# Nanobody mutations against a DUF5611 domain-containing protein

The target is a DUF5611 domain-containing protein from Methanomicrobiales.

Target sequence: MQEYPIKRGLTKDLETRAVSELKNCFGVAPEKTGKGYRIAFGALKRLDVIIGAGGKTVTIDTESDLSATDVVIIDTNKRFRKFLDAVTGFSTKERVKRAKSAAEG

Starting nanobody, numbered sequentially along the chain: EVQLVESGGGLVQAGDSLRLSCTASGRIFSRRIIAWFRQAPGKEREFVSVILRSGAYTDYADSVRGRFSISADSAKNTVYLQMNSLKPEDTAVYYCAVLPHKTGLISLFEKDYDHWGQGTQVTVSS

All structures and changes in binding are computed, and none has been checked by measurement.

## Round 1: p.Phe109Asp

Introducing p.Phe109Asp gives looser predicted binding than the starting design, which remains the reference for comparison. In the binder's CDR3, Phe109 packs against target Tyr4 and Val96, whereas Asp only grazes target Gln2. A short, charged side chain probably suits this nonpolar patch poorly. Binder Asp59 also loses its salt bridge to target Arg81.

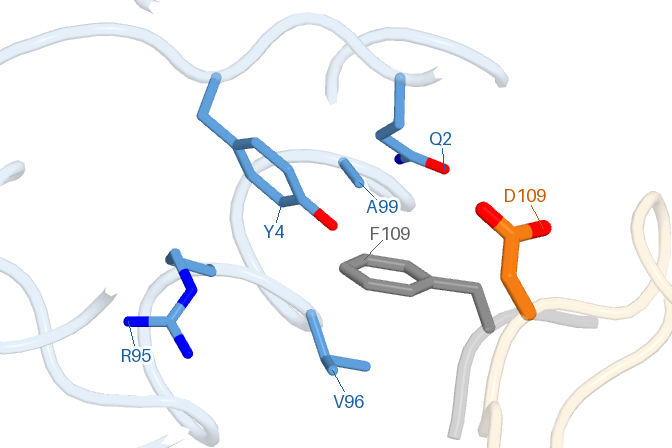
Position 109 with the old Phe in gray, the new Asp in orange, and target residues including Gln2, Tyr4 and Val96 in blue. The close-ups each come from a single predicted structure, whose polar contacts are dashed; a bond that most other predictions lack is treated as absent in the text.

## Round 2: p.Gly104Leu

We call p.Gly104Leu a large gain in predicted binding, and it becomes the reference. Gly104 in CDR3 makes only marginal contact. Leu packs against target Ser64, Leu66 and Ile73, and its backbone hydrogen-bonds to target Ser64 and Asn77. It probably fills space that glycine leaves empty and may also steady the loop.

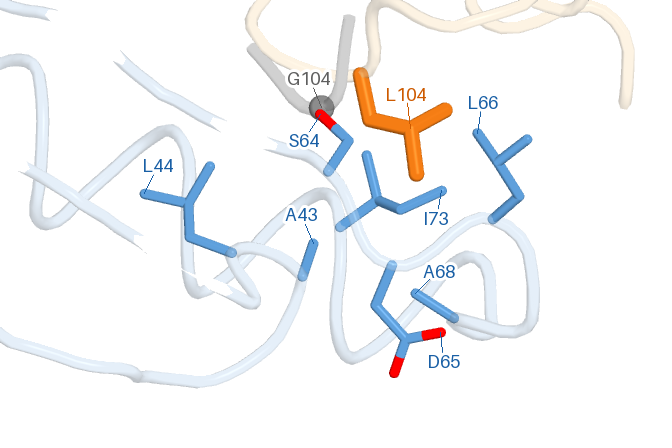
p.Gly104Leu beside target Ser64, Leu66 and Ile73.

## Round 3: p.Ser54Asn/p.Leu104Gly

Predicted binding after p.Ser54Asn/p.Leu104Gly is much weaker, and the reference stands. In CDR2, Asn54 keeps the serine's hydrogen bond to target Asp70 and adds packing there. Gly104 gives up the leucine's packing and the backbone bond to target Asn77. Since this reverses the previous gain, the glycine is the likelier cause.

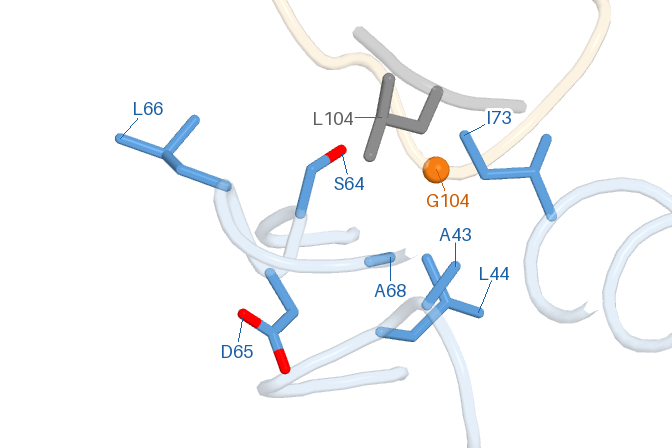
p.Leu104Gly beside target Ser64, Leu66 and Ile73.

## Round 4: p.Leu104Tyr

For p.Leu104Tyr, the prediction is weakened binding, so Leu stays. Tyr retains the leucine's contacts and also reaches target Ala43 and Ala68. However, binder Arg32 loses a hydrogen bond to the target's Leu66 backbone, and binder Arg45 loses its backbone bond to target Lys100. The larger ring may shift how the nanobody sits.

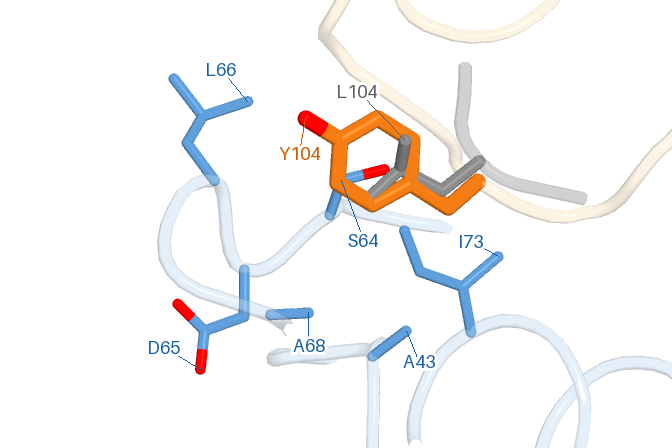
p.Leu104Tyr beside target Ala43, Leu66, Ala68 and Ile73.

## Round 5: p.Thr58Pro

Introducing p.Thr58Pro gives tighter predicted binding, and the mutation is carried forward. Neither residue at this CDR2 position contacts the target steadily. The neighboring Tyr57 gains packing against target Lys78 but loses its hydrogen bond to target Arg81. Proline may restrain the backbone favorably, although the contacts do not explain the gain.

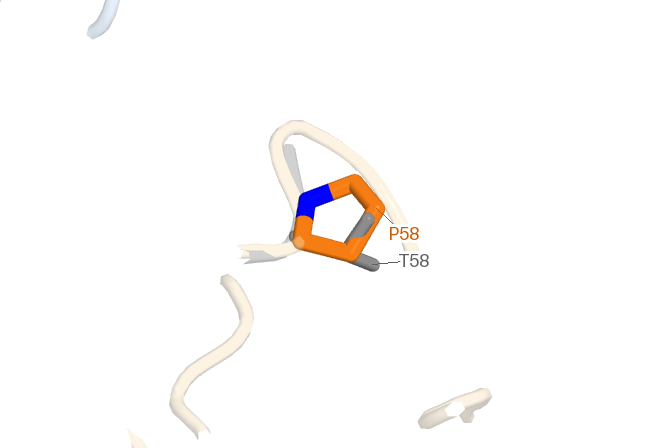
p.Thr58Pro, with no target residue close enough to be drawn.

## Round 6: p.His101Arg

We call p.His101Arg neutral for predicted binding, and it is not retained. Both His and Arg at this CDR3 position only brush target Leu66, so the longer, positively charged side chain appears to find no partner.

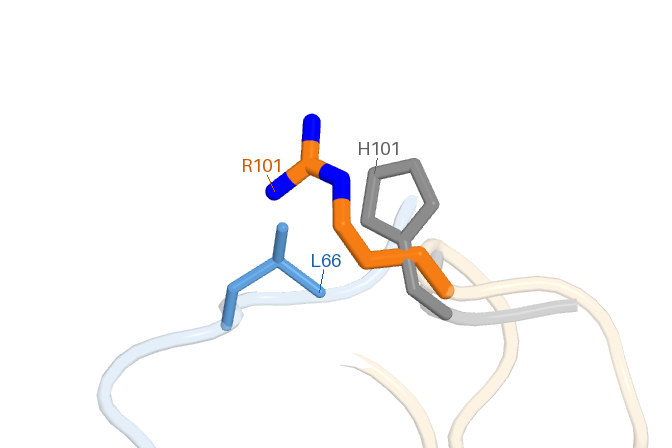
p.His101Arg beside target Leu66.

## Round 7: p.Arg32Leu/p.Leu104His

Predicted binding after p.Arg32Leu/p.Leu104His is much weaker, and the pair is dropped. In CDR1, Leu32 packs against target Ile73 but forfeits the arginine's salt bridge to target Asp70 and hydrogen bond to the Ala68 backbone. His104 keeps the leucine's contacts and adds others with target Ala43 and the Asp65 backbone, but brings a polar ring against nonpolar side chains. Either change could be responsible.

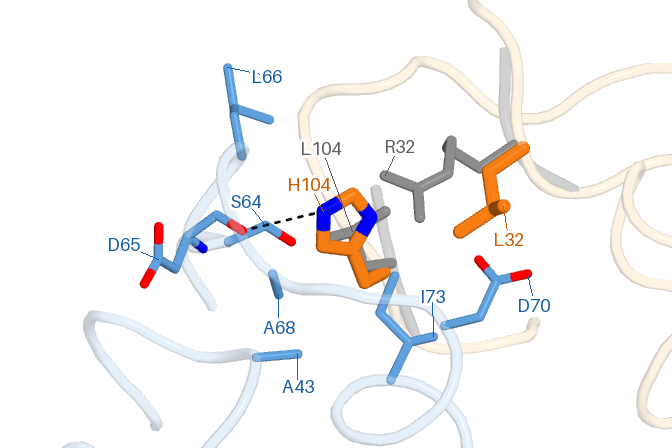
p.Arg32Leu/p.Leu104His beside target Asp65, Leu66, Ala68, Asp70 and Ile73.

## Round 8: p.Leu105Thr/p.Phe109Met

For p.Leu105Thr/p.Phe109Met, the prediction is essentially unchanged binding, and the reference stands. In CDR3, the shorter Thr105 still packs against target Phe80 but no longer against Leu44 or Asn77. Met109 keeps target Val96 and Ala99 and exchanges Arg95 for Gln2. Both changes may be tolerated, or their effects may cancel.

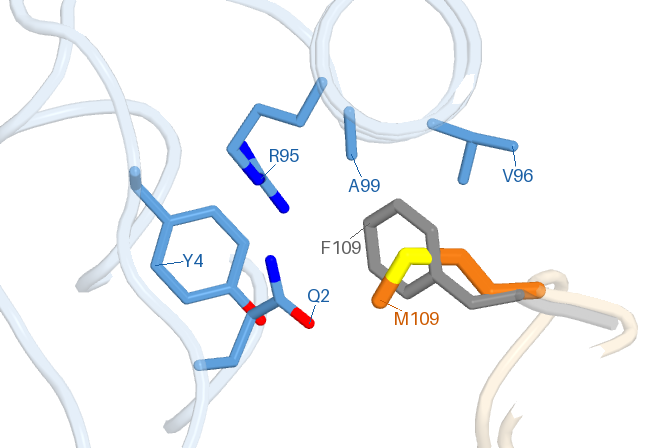
p.Phe109Met beside target Gln2, Arg95, Val96 and Ala99.

## Round 9: p.Tyr57Asp/p.Leu104Asn

Introducing p.Tyr57Asp/p.Leu104Asn gives much looser predicted binding, so neither is kept. Asp57 in CDR2 retains contact with target Ile74 but loses Lys78. Asn104 gains hydrogen bonds to the target backbone at Ala43 and Asp65 but stops packing against Leu66. Binder Arg32 also loses its salt bridge. Both mutations remove hydrophobic surface, which may account for the loss.

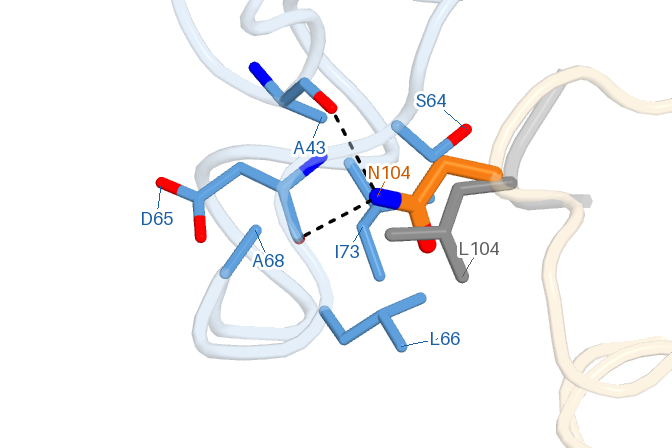
p.Leu104Asn beside target Ala43, Asp65 and Leu66.

## Round 10: p.Leu52Ser

We call p.Leu52Ser a large loss in predicted binding, and Leu stays. Leu52 in CDR2 rests on Asp70, Ile73 and Ile74 of a target helix, while Ser scarcely reaches Asp70. The small polar residue probably leaves the isoleucines without a packing partner.

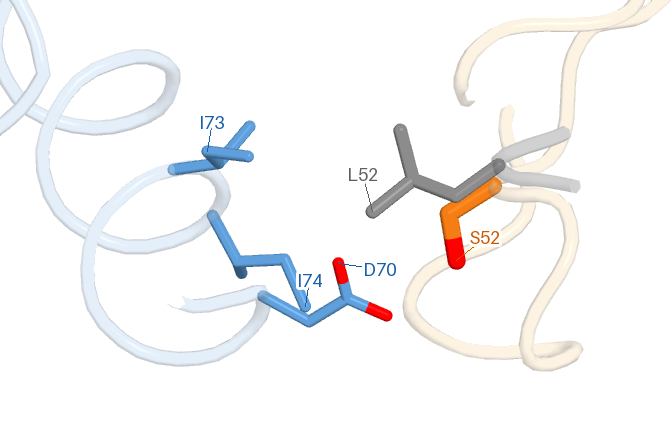
p.Leu52Ser beside target Asp70, Ile73 and Ile74.

## Round 11: p.Ile106Ser

Predicted binding after p.Ile106Ser is much weaker, and the mutation is dropped. This CDR3 position keeps its backbone hydrogen bond to target Asn77, but the isoleucine's packing against that residue gives way to a side-chain hydrogen bond. Nonpolar bulk appears to be worth more here, even beside a polar partner.

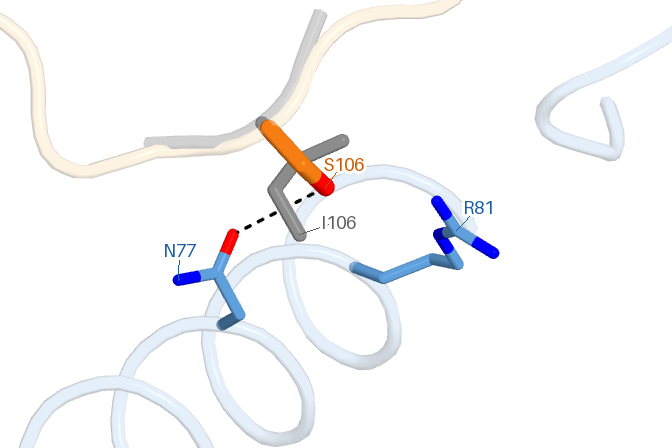
p.Ile106Ser beside target Asn77 and Arg81.

## Round 12: p.Lys111Arg

For p.Lys111Arg, the prediction is about the same binding, so Lys stays. Both residues hydrogen-bond from CDR3 to target Gln2, suggesting that either long, basic donor serves.

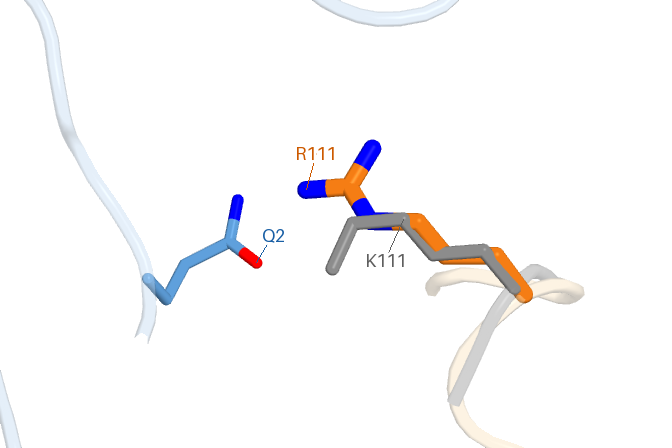
p.Lys111Arg beside target Gln2.

## Round 13: p.His101Arg/p.Phe109Leu

Introducing p.His101Arg/p.Phe109Leu gives tighter predicted binding, and both enter the reference. Arg101 again only skims target Leu66. Leu109 keeps the packing against target Val96 and Ala99 and loses that against Arg95. Because p.His101Arg alone is neutral, Leu109 is the likelier contributor. It may fit the helix surface better, although no new contact accounts for the gain.

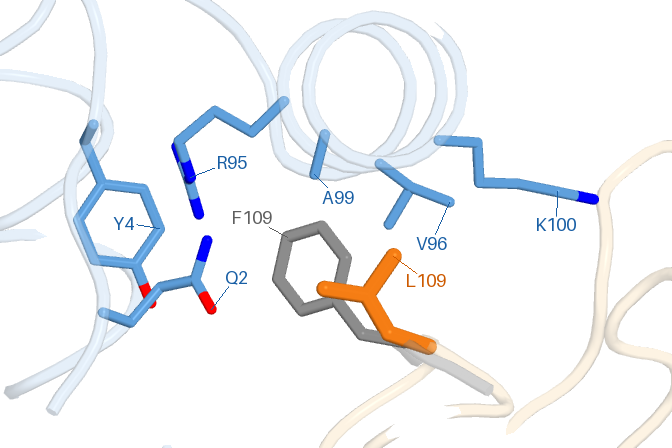
p.Phe109Leu beside target Arg95, Val96 and Ala99.

## Round 14: p.Leu52Phe/p.Leu109Trp

We call p.Leu52Phe/p.Leu109Trp neutral for predicted binding, and the reference stands. Phe52 keeps target Ile73 and Ile74 but loses Asp70, while Trp109 adds target Gln2 and Lys100. Binder Glu110 gains a salt bridge to target Lys100, but binder Arg32 loses its own, and backbone bonds from binder Arg45 and Leu104 disappear. These gains and losses may offset each other.

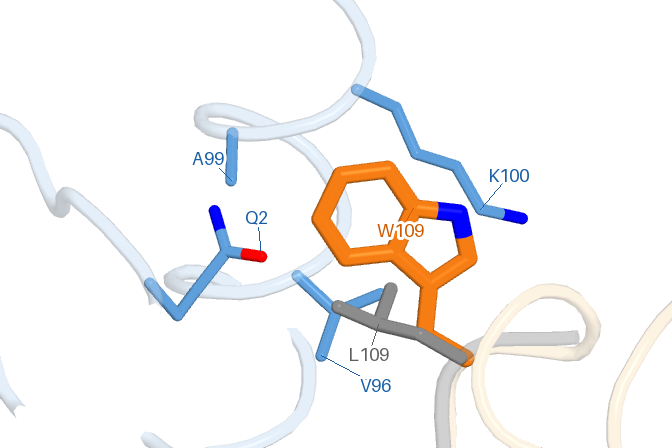
p.Leu109Trp beside target Gln2, Val96, Ala99 and Lys100.

## Round 15: p.Leu104Asn

Predicted binding after p.Leu104Asn is weaker, so Leu stays. Asn again trades packing against target Leu66 for contacts with Ala43 and the Asp65 backbone, and binder Arg32 loses its salt bridge. The new hydrogen bonds apparently do not compensate. The loss is smaller than in round 9, suggesting that p.Tyr57Asp contributed there, although the references differ.

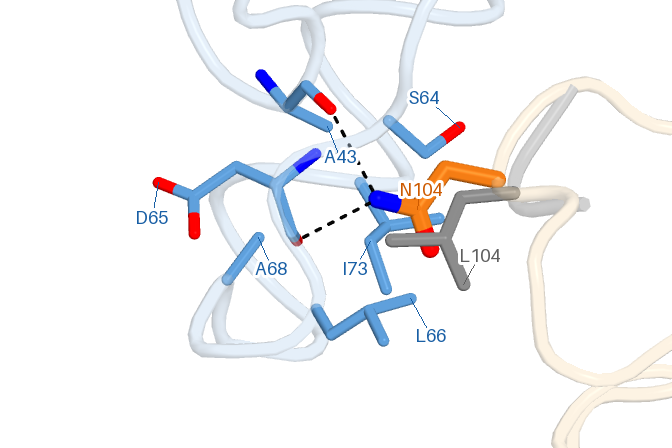
p.Leu104Asn beside target Ala43, Asp65, Leu66 and Ile73.

## Round 16: p.Leu104Gly

For p.Leu104Gly, the prediction is greatly weakened binding, and the reference stands. Gly keeps the backbone bond to target Asn77 but loses the bond to Ser64 and all packing against Ser64, Leu66 and Ile73. The glycine alone could therefore explain the result of round 3.

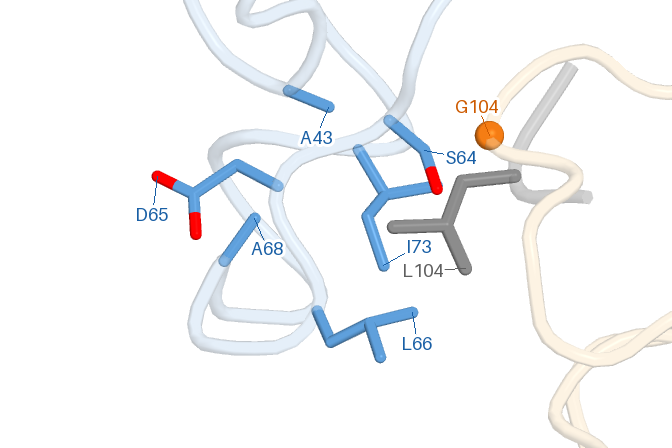
p.Leu104Gly beside target Ser64, Leu66 and Ile73.

## Round 17: p.Ser54Asp/p.Leu108Ser

Introducing p.Ser54Asp/p.Leu108Ser gives looser predicted binding, and the pair is dropped. Asp54 replaces a hydrogen bond to target Asp70 with a nearby like charge. In CDR3, Ser108 keeps contact with target Val96 but loses Thr92. Repulsion and reduced packing are both plausible causes and cannot be separated here.

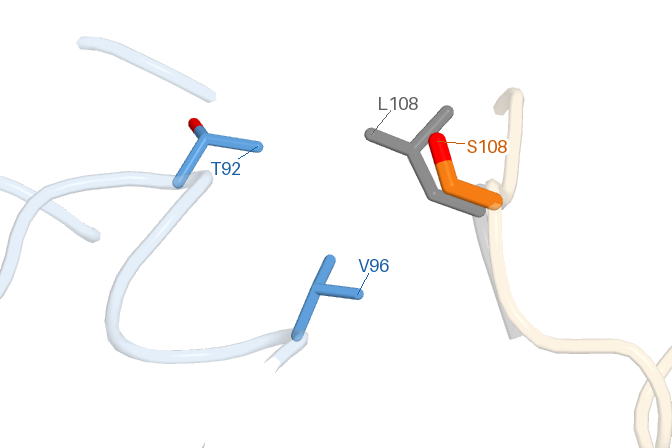
p.Leu108Ser beside target Thr92 and Val96.

## Round 18: p.Arg32Lys

We call p.Arg32Lys neutral for predicted binding, and Arg stays. Lys keeps the hydrogen bond to the target's Ala68 backbone but not the salt bridge to Asp70. That bridge appears dispensable, at least while a positively charged donor remains.

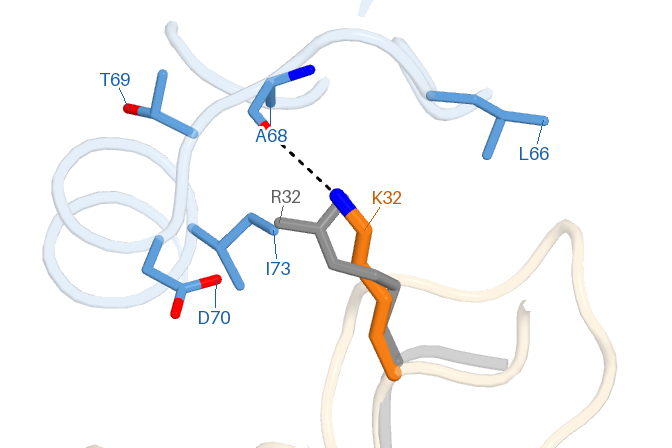
p.Arg32Lys beside target Ala68 and Asp70.

## Round 19: p.Asp59Asn

Predicted binding after p.Asp59Asn is about the same, and Asp stays. The salt bridge from this CDR2 position to target Arg81 becomes a hydrogen bond, suggesting that a neutral polar partner is sufficient.

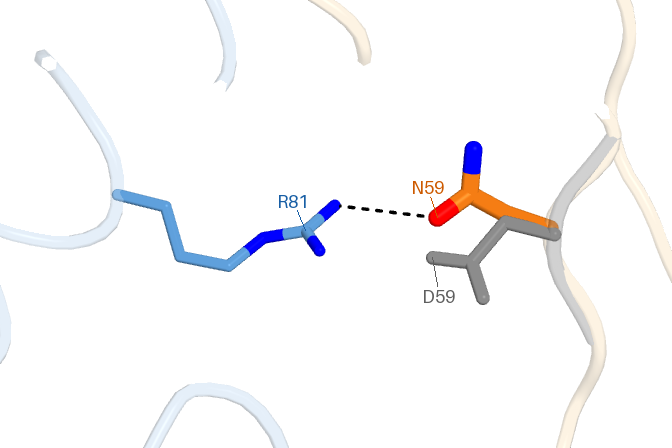
p.Asp59Asn beside target Arg81.

## Resulting design

The best design carries p.Thr58Pro/p.His101Arg/p.Gly104Leu/p.Phe109Leu. It is predicted to bind much more strongly than the starting nanobody, with a confidently modelled interface.

Final sequence: EVQLVESGGGLVQAGDSLRLSCTASGRIFSRRIIAWFRQAPGKEREFVSVILRSGAYPDYADSVRGRFSISADSAKNTVYLQMNSLKPEDTAVYYCAVLPRKTLLISLLEKDYDHWGQGTQVTVSS

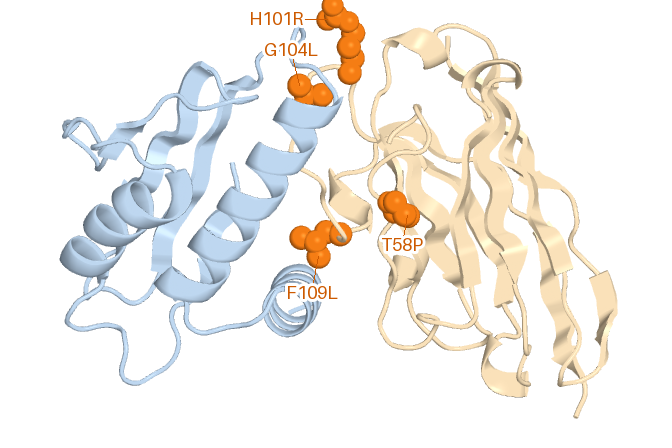
The final complex, with the target in pale blue, the binder in pale orange and side chains that differ from the start as orange spheres.

## What the predictions favor against this target

The predictions favor hydrophobic packing from CDR2 and CDR3. Binder position 104 does best with Leu against target Ser64, Leu66 and Ile73, outperforming Gly, Asn and Tyr. Position 52 needs a sizeable nonpolar side chain over target Ile73 and Ile74, as does position 106 against target Asn77. Position 109 favors a hydrophobic residue at target Val96 and Ala99, with Leu in the best design. Pro58 helps, apparently indirectly. Binder Tyr57 and Leu108 are reasonable to keep, although each is changed only as part of a pair.

The polar contacts appear more tolerant. Binder positions 32 and 111 accept Arg or Lys, facing the target's Ala68 backbone and Gln2 respectively, and position 59 accepts Asp or Asn opposite target Arg81.

The predictions argue against Gly at binder position 104, Ser at 52 or 106, Asp at 109 and, less certainly, a negative charge at 54 beside target Asp70. Exchanging nonpolar packing for extra hydrogen bonds is not favored at either 104 or 106.